Q: What surface of the target does this binder cover?

A: The target is a VOC family protein from Streptomycetaceae, possibly a single domain of it. The binder, a 73-residue minibinder with three helices, covers strands rich in aromatic and aliphatic side chains, together with their flanking loops.

Q: The target sequence is: MARIVYFTIQADDVLRAADFYRNTFGWHIEKWGGEWGGTDEFYLIETGTEDDPALPGTLMKRPGKVDSQLLNAFMCGIESTAIDDDMAAVVANGGTLVSPKVTIPGVGWVAYCRDTEENFIELRQMDPEAA

The starting binder is: GRPSRRTLLILFAASQVQLLAMLYAEELFGPDADDEESFQEVLAAVEKVFGASDELEALVRSVFDQFRDWFRQ

The predicted pose of the binder on its target:
């Protein structure tokens, strides 16, 4: 059974969104400094703690103009154990594939889909041997 | 086990490339597109979010090429 493992919040003003979620829900939101230098445009979200874990997320700059039909809702990342089978199942059940299955060497595979309602869905399969 | 912070960064940088490609596929990969110009536009947008590095550029190139080749099938 595929599982939701992440959510993503895309924002036009990332700092404003971070303040909103910190102040409204008490989420821990920290800038990702990362090995690539980082910016104020990408944050990690913790909605739980180590003692009381919950679904983690990310907060990042929206890649384009706001559109109520495309990128203005939380996007769920779904962990797949058989991404080719899940992609085929999306199509068989009336969804569409809107990206290829992208190979990310050493990490895994990712694909994007739309369900029957035009919502974006991210499918991923983690595999450190992906090549 | 949870993916490392580095693994998550790689995934979400790749995600940004794919989302840009989905939104702007005709401009980026259509019959009048210049592939290197398109790549540099995508790279600049992703670097704005994640910062610049040779590793990020290589990742962006790999994902860009995979999406472009798929789009043009």
């Amino acid at each position: 059974m595929a599982r939701i493992v992440y959510f993503t919040i895309q924002a036009d003003d990332v700092l404003r969104a971070a303040d909103f979620y910190r102040n409204t829900f008490g989420w821990h939101i920290e800038k990702w400094g990362g090995e690539w230098g980082g910016t104020d445009e990408f944050y990690l979200i913790e909605t739980g703690t180590e003692d009381d874990p919950a679904l983690p997320g990310t907060l990042m700059k929206r890649p384009g103009k706001v559109d109520s039909q495309l990128l203005n809702a939380f996007m769920c990342g779904i962990e797949s154990t058989a991404i080719d089978d899940d992609m085929a199942a999306v199509v068989a059940n009336g969804g569409t594939l809107v990206s290829p299955k992208v190979t990310i060497p050493g990490v895994g595979w990712v694909a994007y889909c739309r369900d029957t309602e035009e919502n974006f869905i991210e499918l991923r399969q983690m595999d450190p041997e992906a090549a | 086990g949870r993916p490392s912070r580095r693994t998550l960064l790689i995934l979400f940088a790749a995600s940004q490339v794919q989302l840009l490609a989905m939104l702007y596929a005709e401009e980026l990969f259509g019959p009048d597109a210049d592939d290197e110009e398109s790549f540099q536009e995508v790279l600049a947008a992703v670097e704005k979010v994640f910062g610049a590095s040779d590793e990020l550029e290589a990742l962006v190139r790999s994902v860009f090429d995979q999406f472009r080749d798929w789009f043009r099938q």

What are the comparisons based on?

A: Every complex is a computed model, and every binding outcome is a prediction from it, not a measurement. Each candidate is compared with the parent, the best design so far.

Q: What happens with valine in place of Glu55, in the binder's third helix?

A: Predicted affinity is essentially unchanged, so the parent stays. Glutamate hydrogen-bonds to target Trp36 and rests against it. Valine keeps only the packing, suggesting that the hydrogen bond adds little.

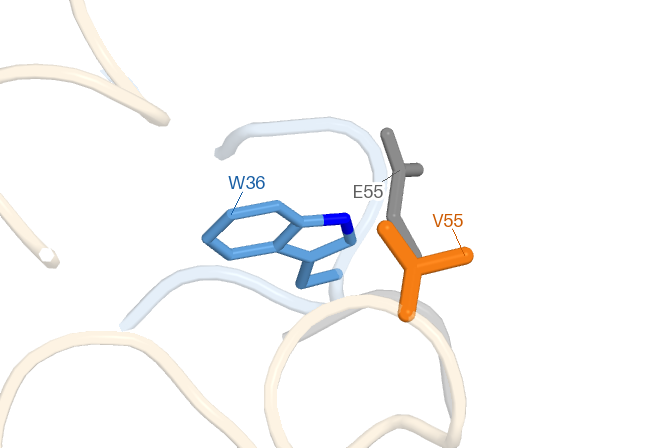
Valine in place of Glu55 beside target Trp36, with the old side chain gray, the new one orange and the target blue. Each close-up shows one of several predicted models, with close polar atoms joined by dashes; the text counts only contacts that most of the models share.

Q: And that same valine with arginine in place of Val49, in helix 2?

A: The pair ranks worse and is dropped. Val49 lies against target Glu41, with a backbone hydrogen bond to Thr39, but the candidate cannot be placed reliably. Since the mutation at 55 is neutral alone, arginine is the likely cause.

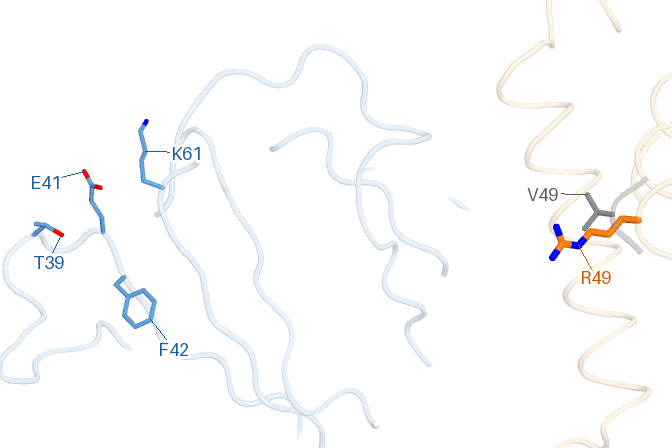
Arginine in place of Val49, near target Thr39, Glu41, Phe42 and Lys61.

Q: What about serine in place of Pro3, glutamine in place of Phe50, lysine in place of Leu56 and serine in place of Val63?

A: Predicted affinity falls sharply. In the parent these residues touch target Met126, Phe42, Trp36 and Val102, respectively; the candidate has no trustworthy binding arrangement. Making so much nonpolar surface polar probably undermines packing, though no single mutation can be blamed.

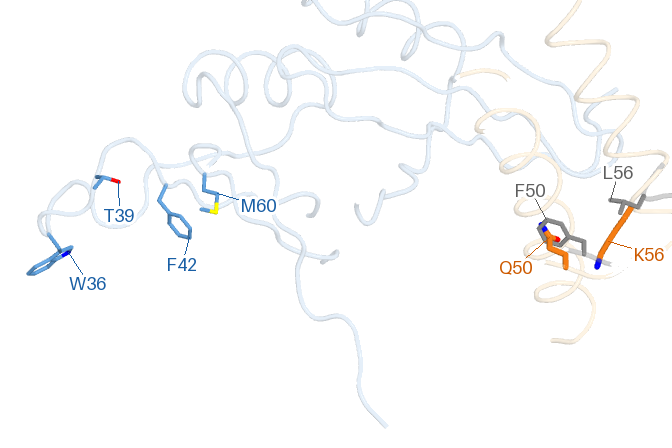
Glutamine in place of Phe50 and lysine in place of Leu56, with target Trp36, Thr39, Phe42 and Met60.

Q: How does alanine in place of Phe12, in helix 1, fare?

A: It ranks better and becomes the parent. Phenylalanine contacts target Tyr6, Phe42, Thr58 and Met60, whereas alanine reaches only Phe42. Binder Pro3 shifts from target Met126 to Val5 and Tyr6, and binder Gly1 gains a backbone hydrogen bond to target Arg124. The ring may crowd the strands, with alanine letting the helix settle.

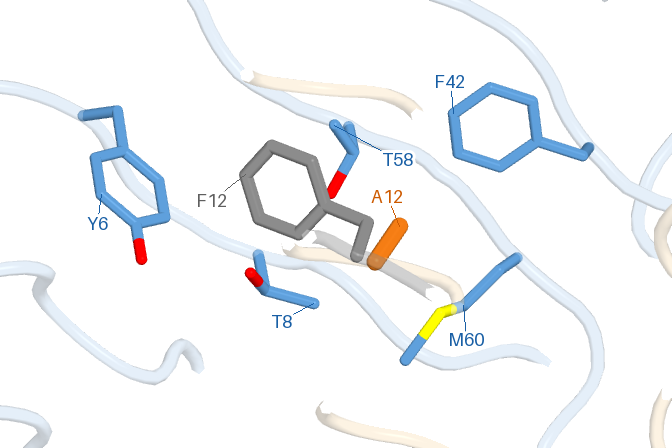
Alanine in place of Phe12, facing target Tyr6, Phe42, Thr58 and Met60.

Q: Suppose tyrosine goes in place of each of Ala14, Val49 and Gln66, with methionine in place of Phe50?

A: That candidate is far inferior by the score, and its placement is uncertain. In the parent, Ala14 grazes target Ile104, Val49 meets target Glu41, Phe50 meets target Trp36 and Phe42, and Gln66 bonds to the target's Thr103 backbone. The added rings may not fit, but their effects cannot be separated.

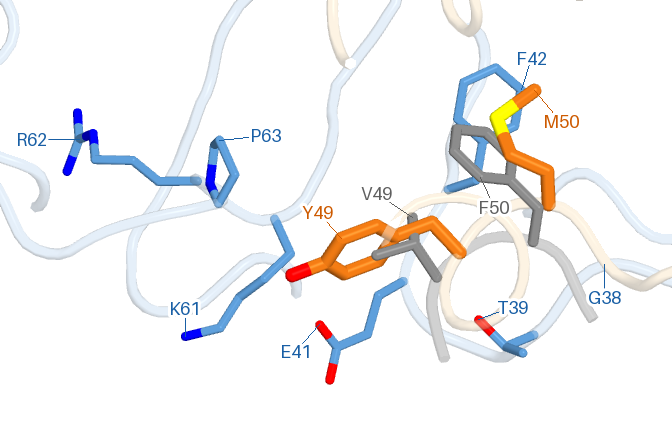
Tyrosine in place of Val49 and methionine in place of Phe50, near target Thr39, Glu41, Phe42 and Lys61.

Q: What does isoleucine in place of Met22, in helix 1, do?

A: Predicted affinity rises, and the mutation is carried forward. Both side chains sit against target Val98, Tyr112 and Phe120, so the partners alone do not explain it. The branched, less flexible isoleucine may fit this hydrophobic patch while losing less freedom.

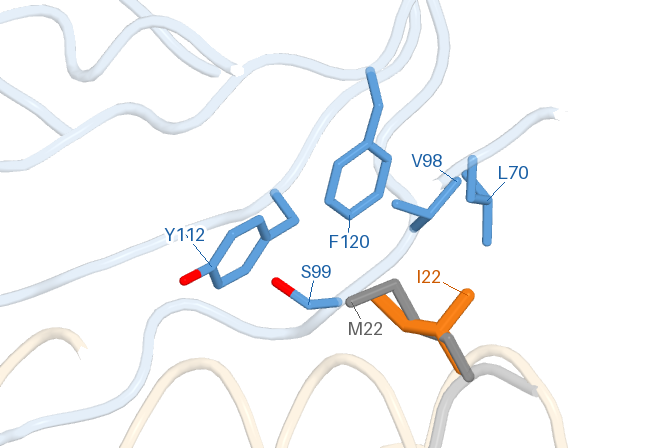
Isoleucine in place of Met22, against target Val98, Tyr112 and Phe120.

Q: And arginine in place of Gly1, with serine in place of Leu56?

A: The ranking hardly moves, and neither is kept. Glycine's backbone hydrogen bond to target Arg124 disappears, and arginine finds no lasting partner. Serine still touches target Trp36, as leucine does.

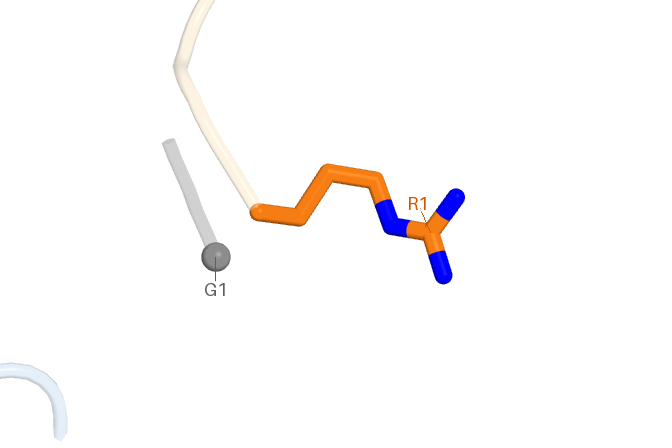
Arginine in place of Gly1, with no target residue close enough to draw.

Q: What about arginine in place of Leu56 alone, in helix 3?

A: It ties with the parent, which stays. Leucine's packing against target Trp36 is lost, while binder Leu11 picks up target Val107 and Met126. Either that compensates or position 56 contributes little.

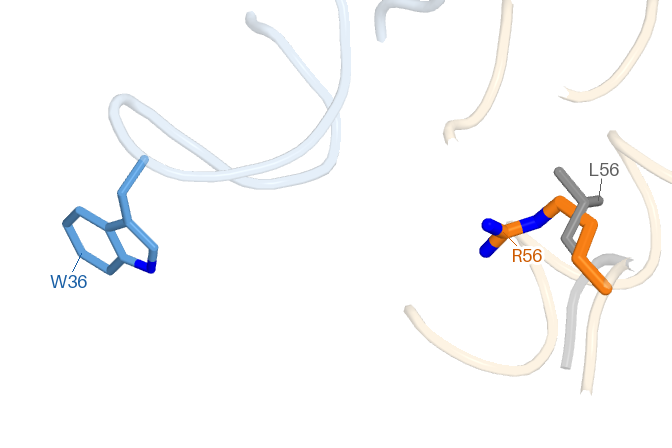
Arginine in place of Leu56, near target Trp36.

Q: How about methionine in place of Leu20, in helix 1?

A: Predicted affinity holds level, so leucine remains. Leucine rests on target Pro63, which methionine only brushes, while binder Leu19 gains target Tyr112. These small shifts may cancel.

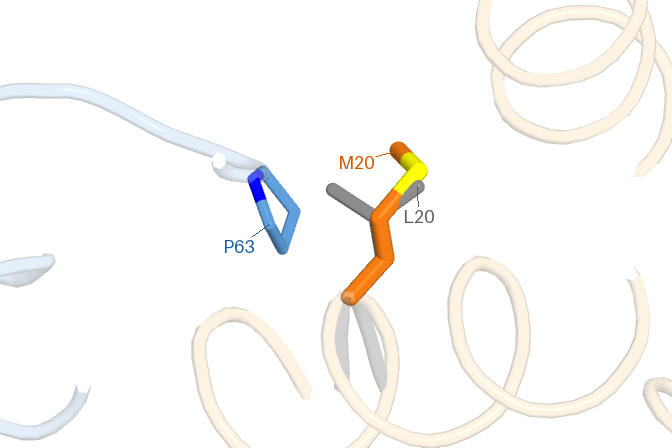
Methionine in place of Leu20, beside target Pro63.

Q: What comes of glutamate in place of Lys48, in helix 2, and methionine in place of Phe67, in helix 3?

A: The pair is computed to be favorable, and both enter the parent. Lysine skims target Thr39 and Glu41, whereas glutamate brings a like charge near Glu41, hardly an obvious benefit. Methionine keeps phenylalanine's partners, target Ser99 and Pro100, and may adapt better to that loop, but this candidate does not isolate it.

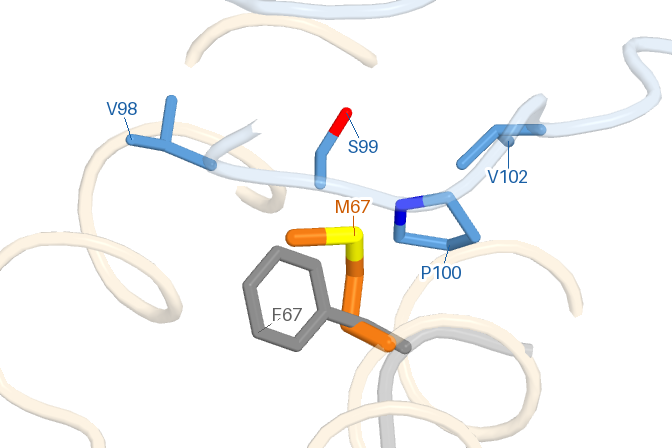
Methionine in place of Phe67, by target Val98, Ser99, Pro100 and Val102.

Q: And methionine in place of Ile22, together with tyrosine in place of Trp70?

A: This ranks far worse and is discarded. Position 22 keeps target Val98 and Tyr112 but loses Phe120; position 70 keeps target Ser99 and Pro100 but loses Val98. Thinning the cover of one hydrophobic patch from two helices could explain the large drop.

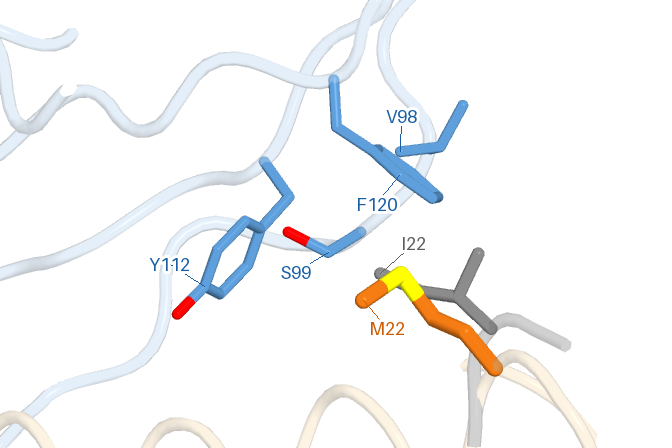
Methionine in place of Ile22, with target Val98, Ser99, Tyr112 and Phe120.

Q: Along helix 1, what about lysine in place of Arg5, tyrosine in place of Gln16, methionine in place of Gln18 and leucine in place of Tyr24?

A: The candidate is superior by the score and takes over as parent. Lys5 preserves the salt bridge to target Glu30. Tyr16 keeps glutamine's hydrogen bond to the target's Lys61 backbone and extends packing from Pro63 to Met60 and Arg62. Met18 adds target Val110 and Ala111 to Val102 and Tyr112, while Leu24 retains target Lys65 but loses Val66. Binder Ser15 also gains a hydrogen bond to target Glu122. Greater nonpolar burial is a plausible reason, but the credit belongs to the group.

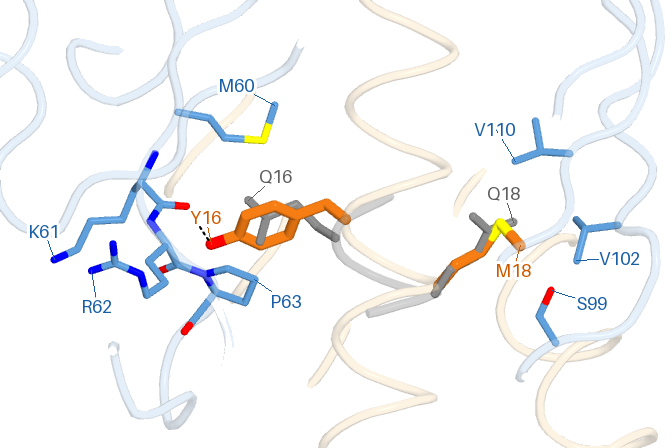
Tyrosine in place of Gln16 and methionine in place of Gln18, among target Met60, Lys61, Arg62, Pro63, Val102 and Val110.

Q: What does histidine in place of Trp70, in helix 3, do?

A: It is computed to be neutral, and tryptophan stays. The smaller ring keeps target Pro100 but gives up Val98 and Ser99. This tolerance hints that losing Ile22 matters in the earlier pair, although both the replacement at 70 and the parent differ.

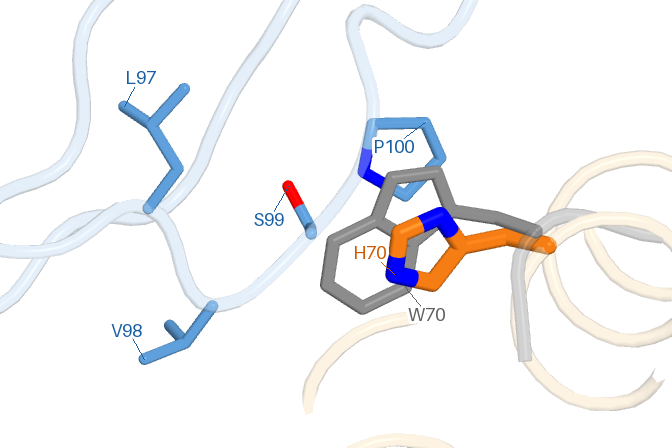
Histidine in place of Trp70, near target Val98, Ser99 and Pro100.

Q: And asparagine in place of Glu55?

A: Predicted affinity scarcely changes, so the parent stands. Glutamate now sits near the like-charged target Glu35, while asparagine lightly touches Glu35 and Trp36. Any repulsion relieved seems minor, or is offset by binder Ala52 losing its backbone hydrogen bond to target Trp36.

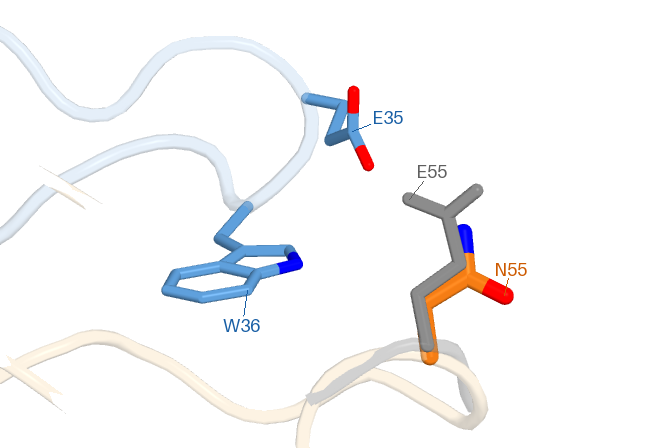
Asparagine in place of Glu55, beside target Glu35 and Trp36.

Q: How do methionine in place of Tyr16 and valine in place of Leu19 compare?

A: Together they rank alongside the parent and are not adopted. Of tyrosine's partners, methionine retains only target Pro63. Valine keeps target Tyr112 and trades Met75 and Phe120 for Leu71. The contacts do not explain why these losses cost so little.

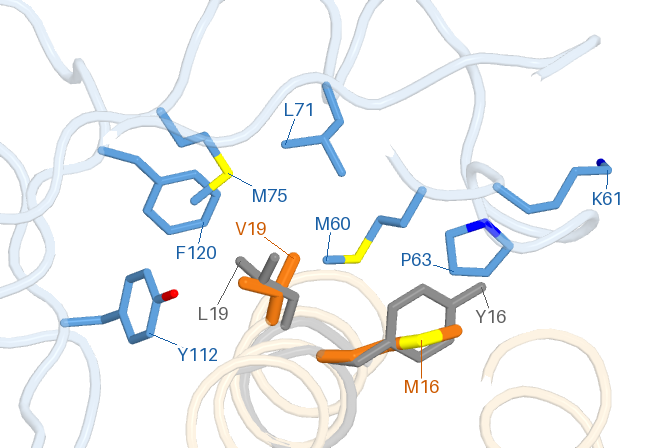
Methionine in place of Tyr16 and valine in place of Leu19, with target Met60, Pro63, Leu71, Met75 and Tyr112.

Q: What about glycine in place of Arg2, glutamate in place of Arg6, and phenylalanine in place of both Leu11 and Leu24?

A: The set is computed to be unfavorable and is left behind. The arginines' salt bridges to target Glu46 and Glu35 vanish, as do those from binder Glu27 and Glu41 to target Lys65. Phe11 adds target Ile104, Val110 and Met126, and position 24 moves from target Lys65 to Gly64 and Val66. Lost charge pairing may outweigh the extra packing, or the rings may fit poorly.

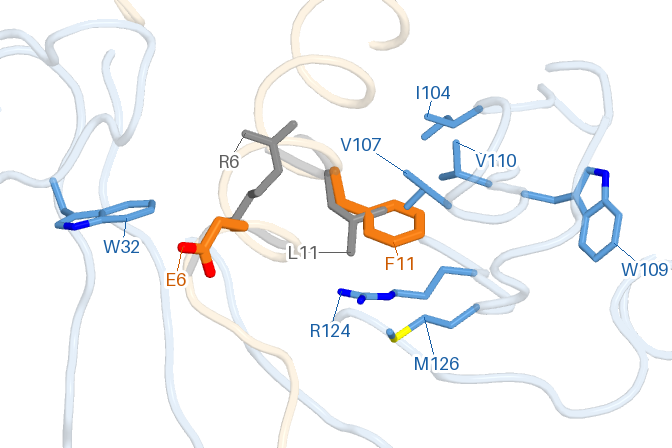
Phenylalanine in place of Leu11 and glutamate in place of Arg6, with target Trp32, Ile104, Val107, Arg124 and Met126.

Q: And tyrosine in place of Pro3, in the binder's opening loop?

A: It is equivalent by the score, so proline stays. Proline just reaches target Pro56 and Arg124; tyrosine lies against target Val5, Arg124 and Met126 and hydrogen-bonds to Glu79. However, binder Arg2 loses its salt bridge to target Glu46, possibly cancelling the benefit.

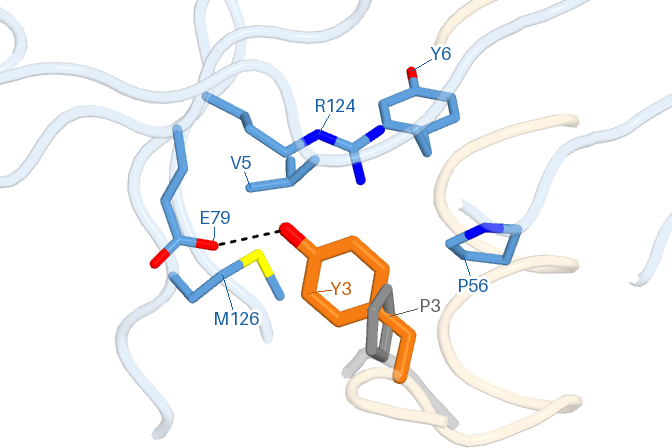
Tyrosine in place of Pro3, among target Val5, Glu79, Arg124 and Met126.

Q: What happens with lysine in place of Glu48?

A: This reversal leaves predicted affinity about the same, and glutamate remains. Lysine removes the like charge near target Glu41 but makes only glancing contact there and at Thr39. That points to Met67 as the likelier source of the earlier paired gain.

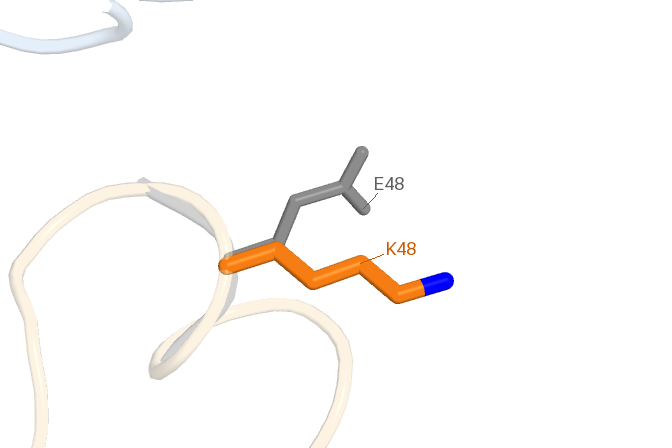
Lysine in place of Glu48, with no target residue near enough to show.

Q: And lysine in place of Arg6, with leucine in place of Glu48?

A: The candidate ranks level with the parent, and neither mutation is kept. Position 6 exchanges its salt bridge with target Glu35 for packing against Trp32, perhaps an even trade. Leucine removes the charge near target Glu41 while hardly engaging that loop.

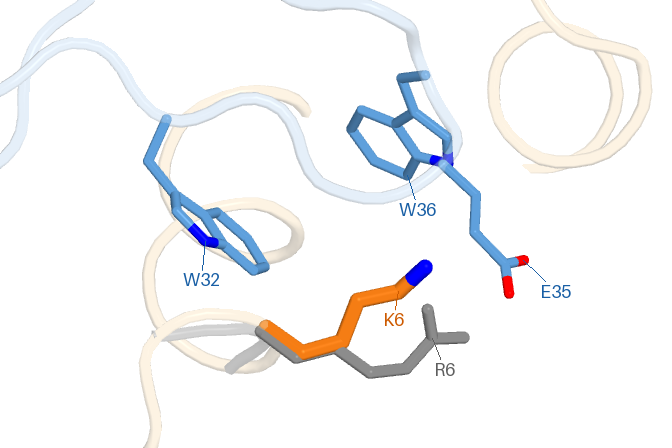
Lysine in place of Arg6, near target Trp32, Glu35 and Trp36.

Q: Which design ranks best overall?

A: It carries Lys5, Ala12, Tyr16, Met18, Ile22, Leu24, Glu48 and Met67. It ranks far better than the start, and its interface is predicted with confidence.

Its sequence is: GRPSKRTLLILAAASYVMLLAILLAEELFGPDADDEESFQEVLAAVEEVFGASDELEALVRSVFDQMRDWFRQ

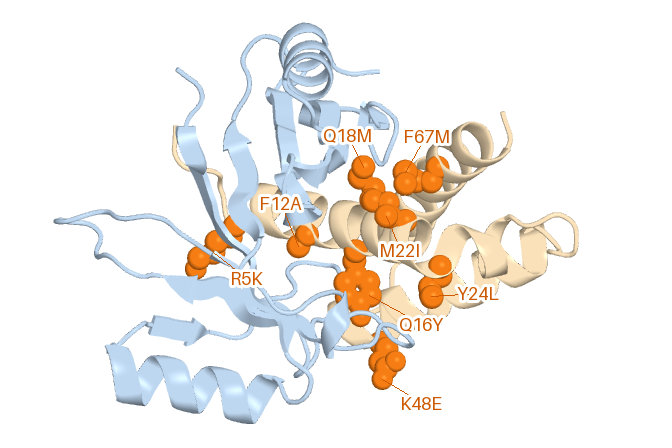
The whole final complex, with the target pale blue, the binder pale orange and side chains that differ from the start as orange spheres.

Q: What does this target want from a binder?

A: The predictions favor a largely nonpolar helix 1 laid across the strands, with small alanine at 12 facing target Phe42 and branched isoleucine at 22 against target Val98, Tyr112 and Phe120. Binder Tyr16 and Met18 belong to a favorable group, though Tyr16 appears replaceable, and Ser15 supplies a hydrogen bond to target Glu122.

On the other helices, the best models keep hydrophobic Val49 and Phe50 by target Glu41 and Phe42, Val63 and Gln66 by target Val102 and Thr103, and flexible Met67 against target Ser99 and Pro100. Binder positions 3, 48, 55, 56 and 70 each tolerate a lone substitution, so a visible contact need not be an important one.

The predictions disfavor phenylalanine at 12 and probably arginine at 49. They also disfavor combinations that make the hydrophobic contacts polar, add several large rings, thin the packing at 22 and 70 together, or trade several peripheral salt bridges for bulk. Fit appears to matter more than simply touching more of the target.